Student: The target is hydrogenase maturation factor HypA from Spirochaetota.

Target sequence: MHEFSIITELFKIMEETAHAHNLVKVESVIIHAGALRQIHKAALLAAWQEITQSTIAENSTLELTVLPARIRCLNCRKESGVEDICFVCGFCSSGEVEVIQGNELILHTIRGENSHGD

Starting binder: GRYELMVLVIFSDKGKLEIEVPPDVEEAEGEAELRKGRLRVRVRRLSEDLYRVEVTVIDRNGNETTRTEEVPAEELERFLVEALNQV

Backbone model:
Amino acid sequence: MHEFSIITELFKIMEETAHAHNLVKVESVIIHAGALRQIHKAALLAAWQEITQSTIAENSTLELTVLPARIRCLNCRKESGVEDICFVCGFCSSGEVEVIQGNELILHTIRGENSHGD
Amino acid sequence: GRYELMVLVIFSDKGKLEIEVPPDVEEAEGEAELRKGRLRVRVRRLSEDLYRVEVTVIDRNGNETTRTEEVPAEELERFLVEALNQV
Repeated sequence: MHEFSIITELFKIMEETAHAHNLVKVESVIIHAGALRQIHKAALLAAWQEITQSTIAENSTLELTVLPARIRCLNCRKESGVEDICFVCGFCSSGEVEVIQGNELILHTIRGENSHGD
Repeated sequence: GRYELMVLVIFSDKGKLEIEVPPDVEEAEGEAELRKGRLRVRVRRLSEDLYRVEVTVIDRNGNETTRTEEVPAEELERFLVEALNQV
């Protein structure tokens, strides 16, 4: 399952990072995901709720920001967007393009409480 | 107490770049292992809205090429994604 695999990877890194910074509670996590990953948000959130049970991130909020896809044309060197997975330059219609944004997955921010109870 | 940690762990087709930028840290460093070499990134906060970013590309022969750019805070993520994808 695509969303479950994503959530498993994100949770592992989130938990390792939270532990390294002495967090005892995770309240929210922000991720950014490229549009080309085609993540189903509801499935992602459900997987997050499941994997975080009985952990320091139980009941935490997962915030998803979708990043637009962008390409660079190898013919005219201009950057343009991608719509409906159509990989052609918006200026010269060349199909010789490289993806410069849209495939990334980013663990962006962890919010919580550390062991220093202030 | 309440704690917010910016953790820019970026997964792409080319590799993973991990860099942590806690609220009070002046400098942060991260590395990515790539198919054709390594990427090292050093981020220094110049102001609330501006970072200095050093990007070092280390090829398979150990040759290093370093470039330095001043990057607006709102563009840091995009800059790092593009740096990772260009190696």

Tutor: Every structure and outcome here is computed, not measured.

Student: The binder's E18, on its second strand, has no lasting target contact. What would you anticipate from E18->A?

Tutor: Essentially no change in predicted binding. Alanine makes no lasting contact either, and E18 stays.

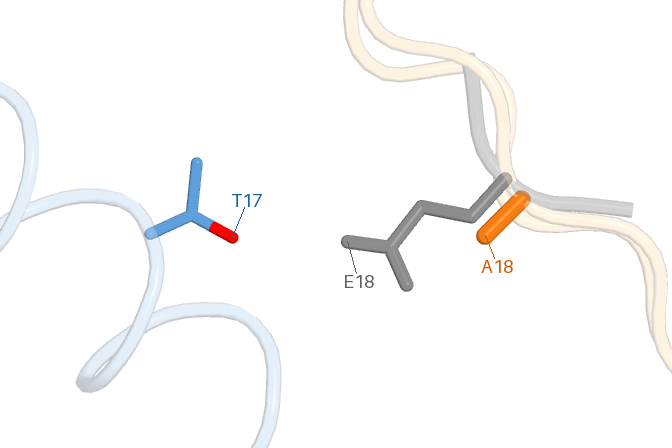
E18->A near the target's T17, with the old side chain gray, the new one orange and target residues blue. Each close-up shows one of several predicted models, with close polar atoms joined by dashes; a bond that most other predictions lack is treated as absent in the text.

Student: On the binder's first strand, M6 rests against the target's H108, and F11 against its E9, I13 and L105. How does binding shift, if at all, with M6->H and F11->I?

Tutor: It is predicted to shift upward, making this the running best. H6 only grazes the target's H108 and T109, while I11 keeps phenylalanine's contacts, including backbone pairing with L105. Isoleucine's preference for strands may help, but either mutation could be responsible.

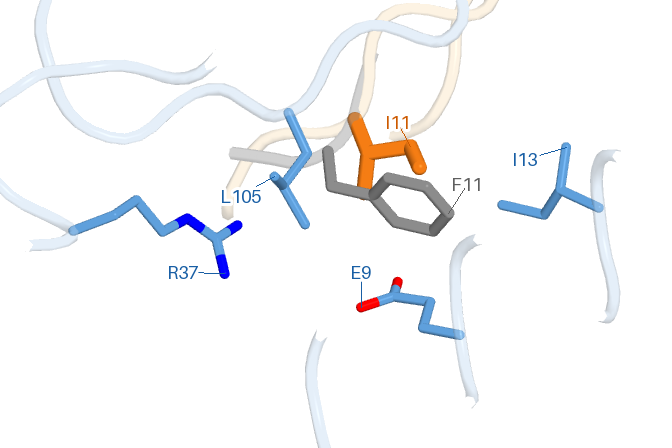
F11->I beside the target's E9, I13, R37 and L105.

Student: E82, on the binder's helix, forms a salt bridge with the target's R72 but lies near its negative E79. Does E82->Q leave binding better or worse than the running best?

Tutor: Neither; modelled binding looks about equal, so E82 stays. Q82 leans on the target's I100. Losing an attraction and a repulsion together may cancel out.

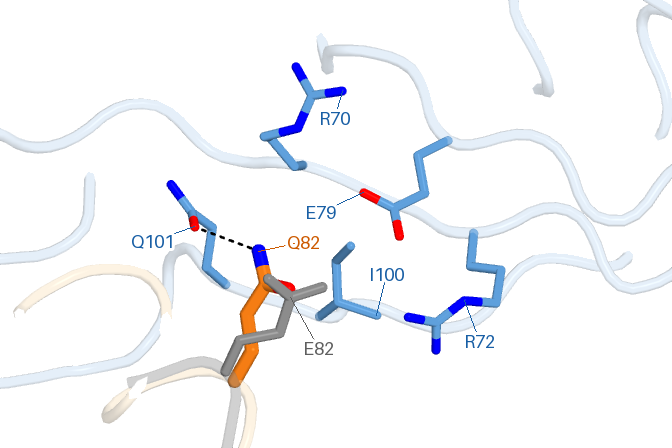
E82->Q near the target's R72, E79 and I100.

Student: The binder's Y3 touches the target's L23 and pairs backbones with its G112, while K36, in a binder loop, has no stable contact. Is binding worse or better with Y3->Q and K36->N?

Tutor: Better, by prediction, and both carry forward. Q3 keeps those contacts and adds the target's N114, while N36 makes none. That suggests glutamine suits this partly polar spot, though its effect isn't isolated.

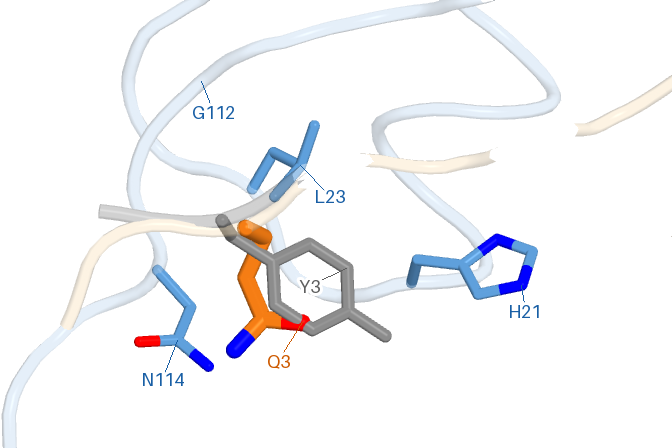
Y3->Q beside the target's L23, G112 and N114.

Student: In this running best, E82 still bridges to the target's R72 near E79. Tell me what E82->Q does to affinity now.

Tutor: It leaves predicted affinity about unchanged and isn't kept. Q82 touches the target's I100 and hydrogen-bonds to its Q101, apparently an even trade.

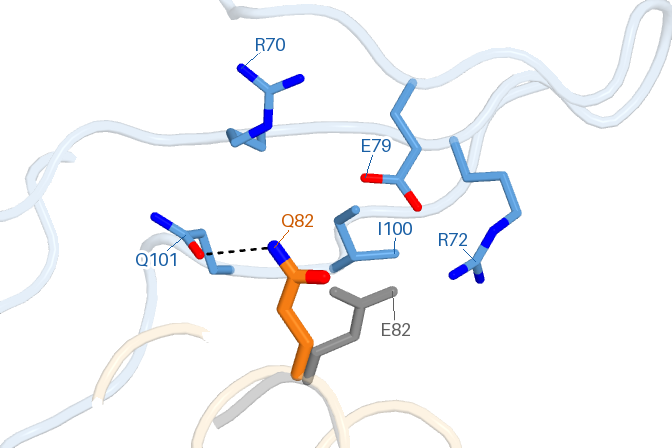
E82->Q near the target's R72, I100 and Q101.

Student: The binder's E4 touches the target's T109 and forms a salt bridge with its R111. I11 sits against the target's E9, I13 and L105. Would binding be better or worse after E4->L and I11->M?

Tutor: Far worse, the prediction says. No reliable bound arrangement emerges, so contacts can't explain it. Losing the salt bridge or isoleucine's branched shape might contribute.

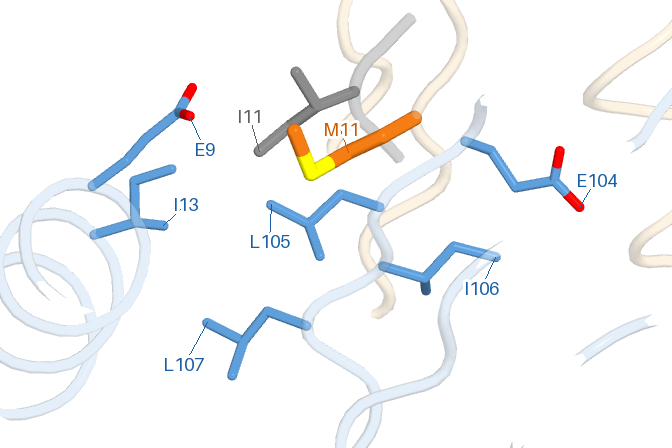
I11->M, laid onto the earlier design's pose, near the target's E9, I13 and L105.

Student: The binder's helix residue E74 has no persistent target contact. What would you expect from E74->D?

Tutor: Essentially no computed change, so E74 stays. Aspartate keeps the charge and likewise finds no partner.

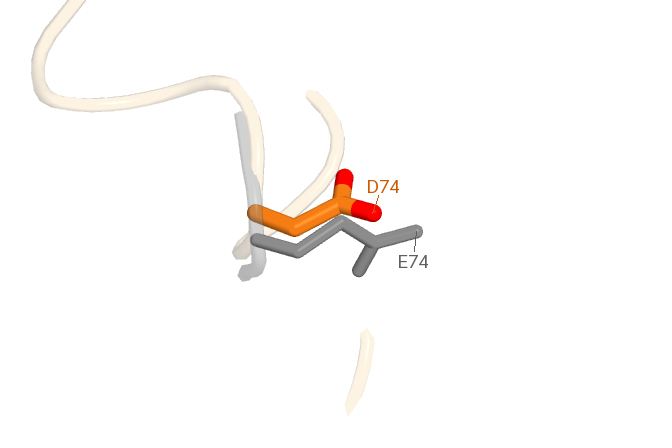
E74->D, with no target residue close enough to draw.

Student: S12, on the binder's first strand, also lacks a lasting contact. Does binding shift with S12->T?

Tutor: It shifts upward in the prediction, giving a new running best. T12 nestles against the target's N103 and E104. The binder's D13 and N85 gain hydrogen bonds to that N103, and its I11 backbone gains one to the target's R37. Threonine's extra methyl probably adds packing and steadies the strand's end.

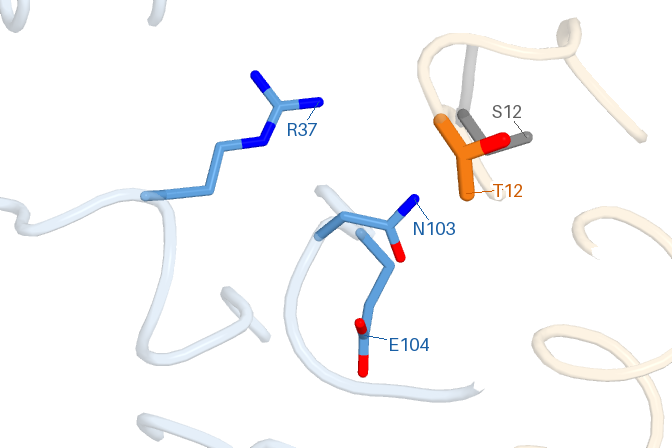
S12->T beside the target's R37, N103 and E104.

Student: The binder's T12 touches the target's N103 and E104, and V81 touches the target's Q101 and E104. Do T12->S and V81->I leave binding better or worse?

Tutor: Worse, as modelled. I81 adds contact with the target's I106, but S12 disengages, and the hydrogen bonds from binder I11 to R37 and binder D13 to N103 disappear. Giving up threonine could be enough to explain it.

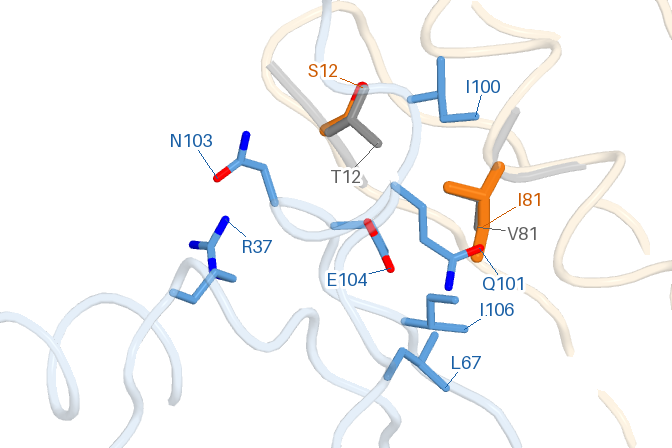
V81->I and T12->S near the target's Q101, N103, E104 and I106.

Student: The binder's L5 lies against the target's H21, L23 and I110, while E82 meets the target's R72 and I100. Is binding worse or better with L5->N and E82->H?

Tutor: Predicted binding is far worse. N5 keeps its backbone pairing and hydrogen-bonds to the target's H21, but loses the hydrophobic contacts with L23 and I110. H82 retains only the target's I100. Since position 82 tolerates glutamine, I suspect the lost leucine, though histidine may also cost something.

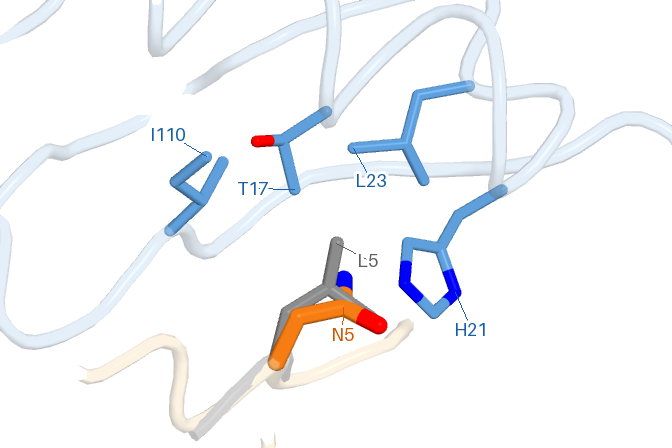
L5->N beside the target's H21, L23 and I110.

Student: The binder's E4 bridges to the target's R111, and V9 touches the target's I13 and L107. What do E4->L and V9->E do to affinity?

Tutor: They lower predicted affinity. L4 still touches the target's T109 and R111, without the salt bridge. The binder's E9 keeps valine's neighbours, placing a charge against hydrophobic side chains. Either could hurt.

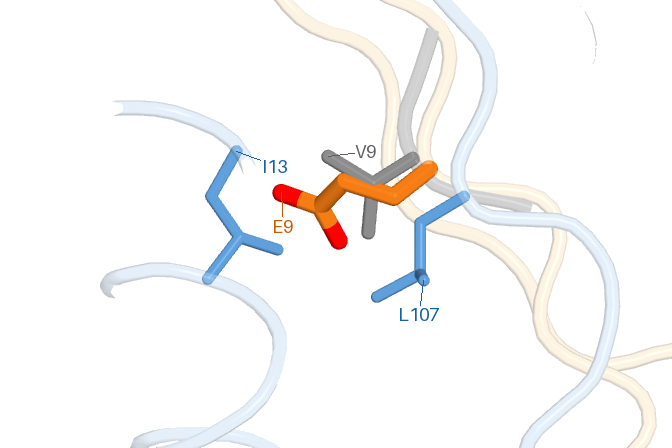
V9->E beside the target's I13 and L107.

Student: The binder's L8 rests on the target's H108, and N85 hydrogen-bonds to the target's N103 and I100 backbone. Would binding be better or worse after L8->Y and N85->H?

Tutor: Worse, according to the prediction. Y8 still meets H108, and H85 keeps the I100 bond but loses N103. The binder's T12 also slips off N103, so a disturbed polar network is a plausible cause.

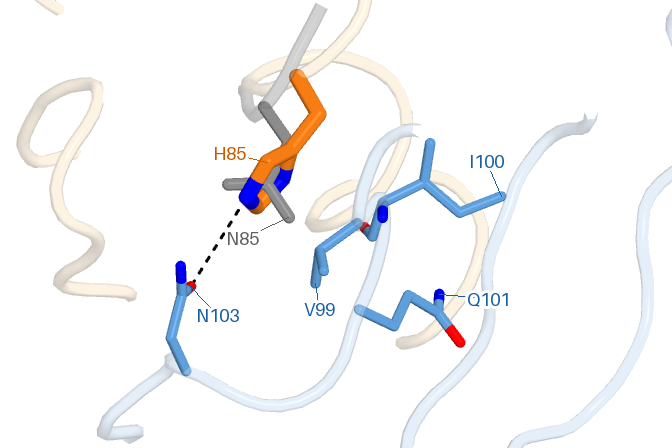
N85->H near the target's I100 and N103.

Student: The binder's V7 touches the target's T17 and pairs backbones with its H108, which L8 also contacts. What would you anticipate from V7->A and L8->K?

Tutor: A predicted decline. K8 hydrogen-bonds to H108, but A7 merely brushes the target, and the binder's E20 loses its bond to the target's H21. Alanine may be too small, though lysine could share the blame.

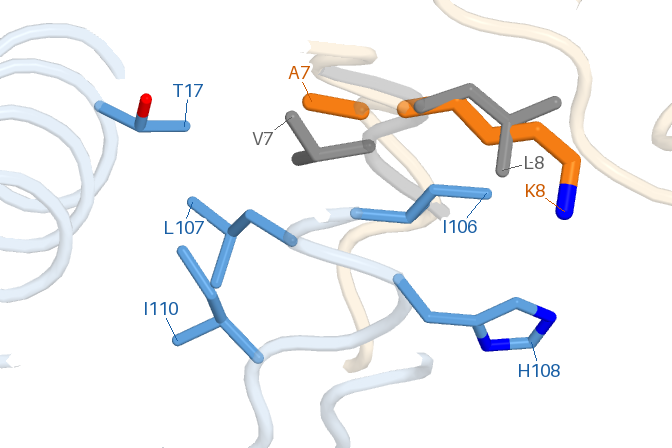
V7->A and L8->K near the target's T17, L107 and H108.

Student: The binder's G1 hydrogen-bonds to the target's N114, and I11 meets the target's E9, R37 and L105. How does binding shift, if at all, with G1->W and I11->W?

Tutor: Computed binding shifts downward. W1 adds contact with the target's H116, and W11 reaches its L10, I13 and L107 but loses the R37 bond. The contacts don't clearly explain the decline; bulky rings may strain the fit.

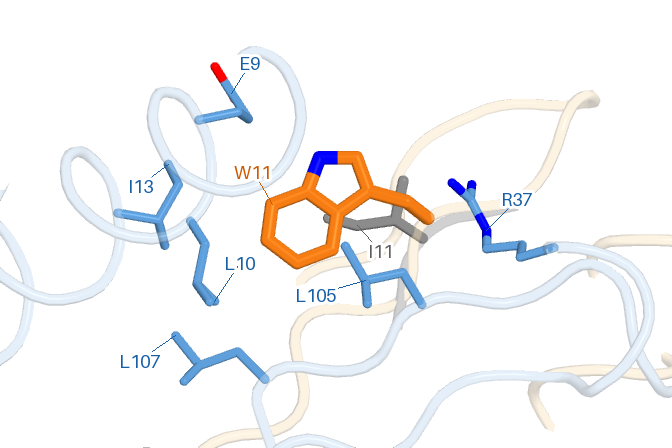
I11->W among the target's E9, L10, I13, R37, L105 and L107.

Student: The binder's T12 and V81 both touch the target's E104, plus its N103 and Q101 respectively. Do T12->S and V81->L leave binding better or worse?

Tutor: Far worse, as predicted. L81 keeps valine's partners, while S12 again disengages and nearby hydrogen bonds vanish. Only position 81 differs from the variant with T12->S and V81->I, so leucine seems to fit less well than isoleucine, perhaps because it branches farther from the backbone.

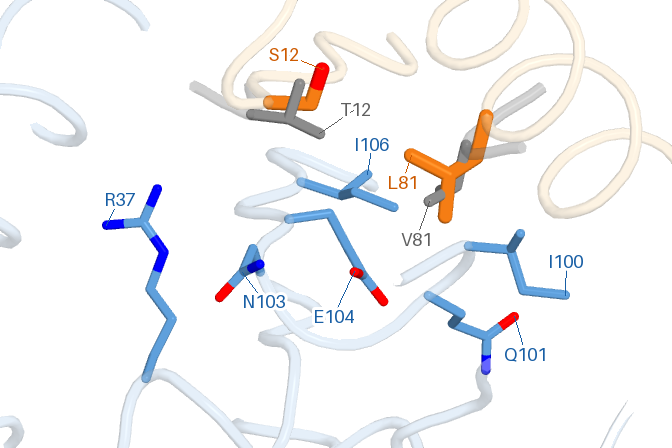
V81->L and T12->S near the target's Q101, N103 and E104.

Student: The binder's N85 bonds to the target's N103 and I100 backbone. Is binding worse or better with N85->D?

Tutor: Worse in the model. D85 only skims I100, and the binder's T12 and D13 lose N103 too. Aspartate lacks asparagine's hydrogen-bond donor, which probably anchors this network.

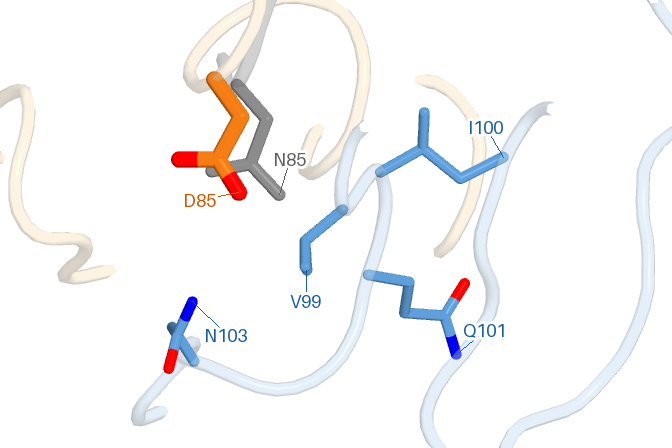
N85->D near the target's I100 and N103.

Student: The binder's E82 bridges to the target's R72, touches its I100 and sits near its E79. Tell me what E82->A does to affinity.

Tutor: It leaves expected affinity about unchanged, so E82 stays. A82 hardly reaches the target's I100 and Q101, while the binder's Q86 picks up I100. Again, the salt bridge seems to offer little net benefit.

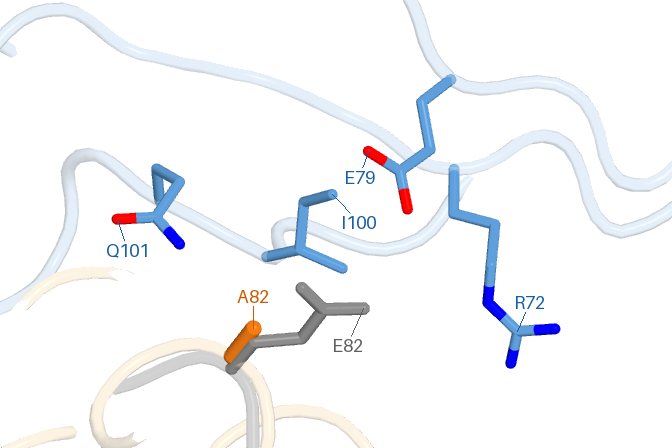
E82->A near the target's R72, E79, I100 and Q101.

Student: Which design is best overall?

Tutor: The one carrying Y3->Q, M6->H, F11->I, S12->T and K36->N. It is predicted to bind far better than the start, with a confidently modelled interface.

Its sequence: GRQELHVLVIITDKGKLEIEVPPDVEEAEGEAELRNGRLRVRVRRLSEDLYRVEVTVIDRNGNETTRTEEVPAEELERFLVEALNQV

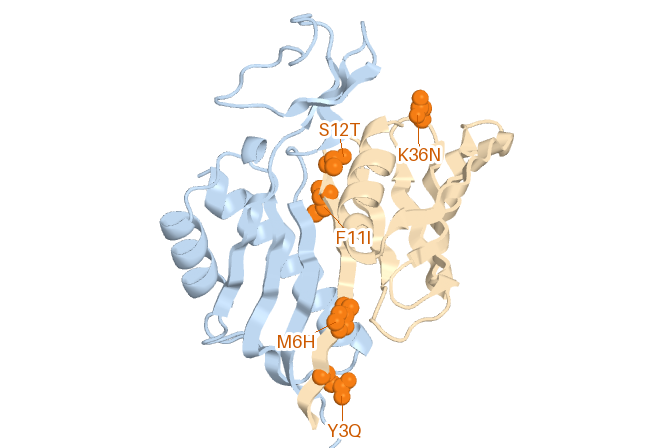
The final complex, with the target pale blue, the binder pale orange and side chains that differ from the start as orange spheres.

Student: What does this target want from a binder?

Tutor: The predictions favor a first strand that pairs backbones with the target from L105 to N114. Along that binder strand, they favor medium-sized hydrophobic residues at L5, V7, V9 and I11, with Q3 near the start and E4 facing the target's R111. Those preferences are tentative because they come from paired mutations. The clearest evidence supports the binder's T12 and N85, a small branched side chain and a neutral amide meeting at the target's N103. On the binder's helix, valine appears suitable at 81, while 82 tolerates glutamine or alanine.

The predictions argue against serine at binder position 12 and aspartate at 85. Less certainly, they disfavor polar or charged residues at 5 and 9, alanine at 7, leucine at 4 or 81, and methionine or tryptophan at 11.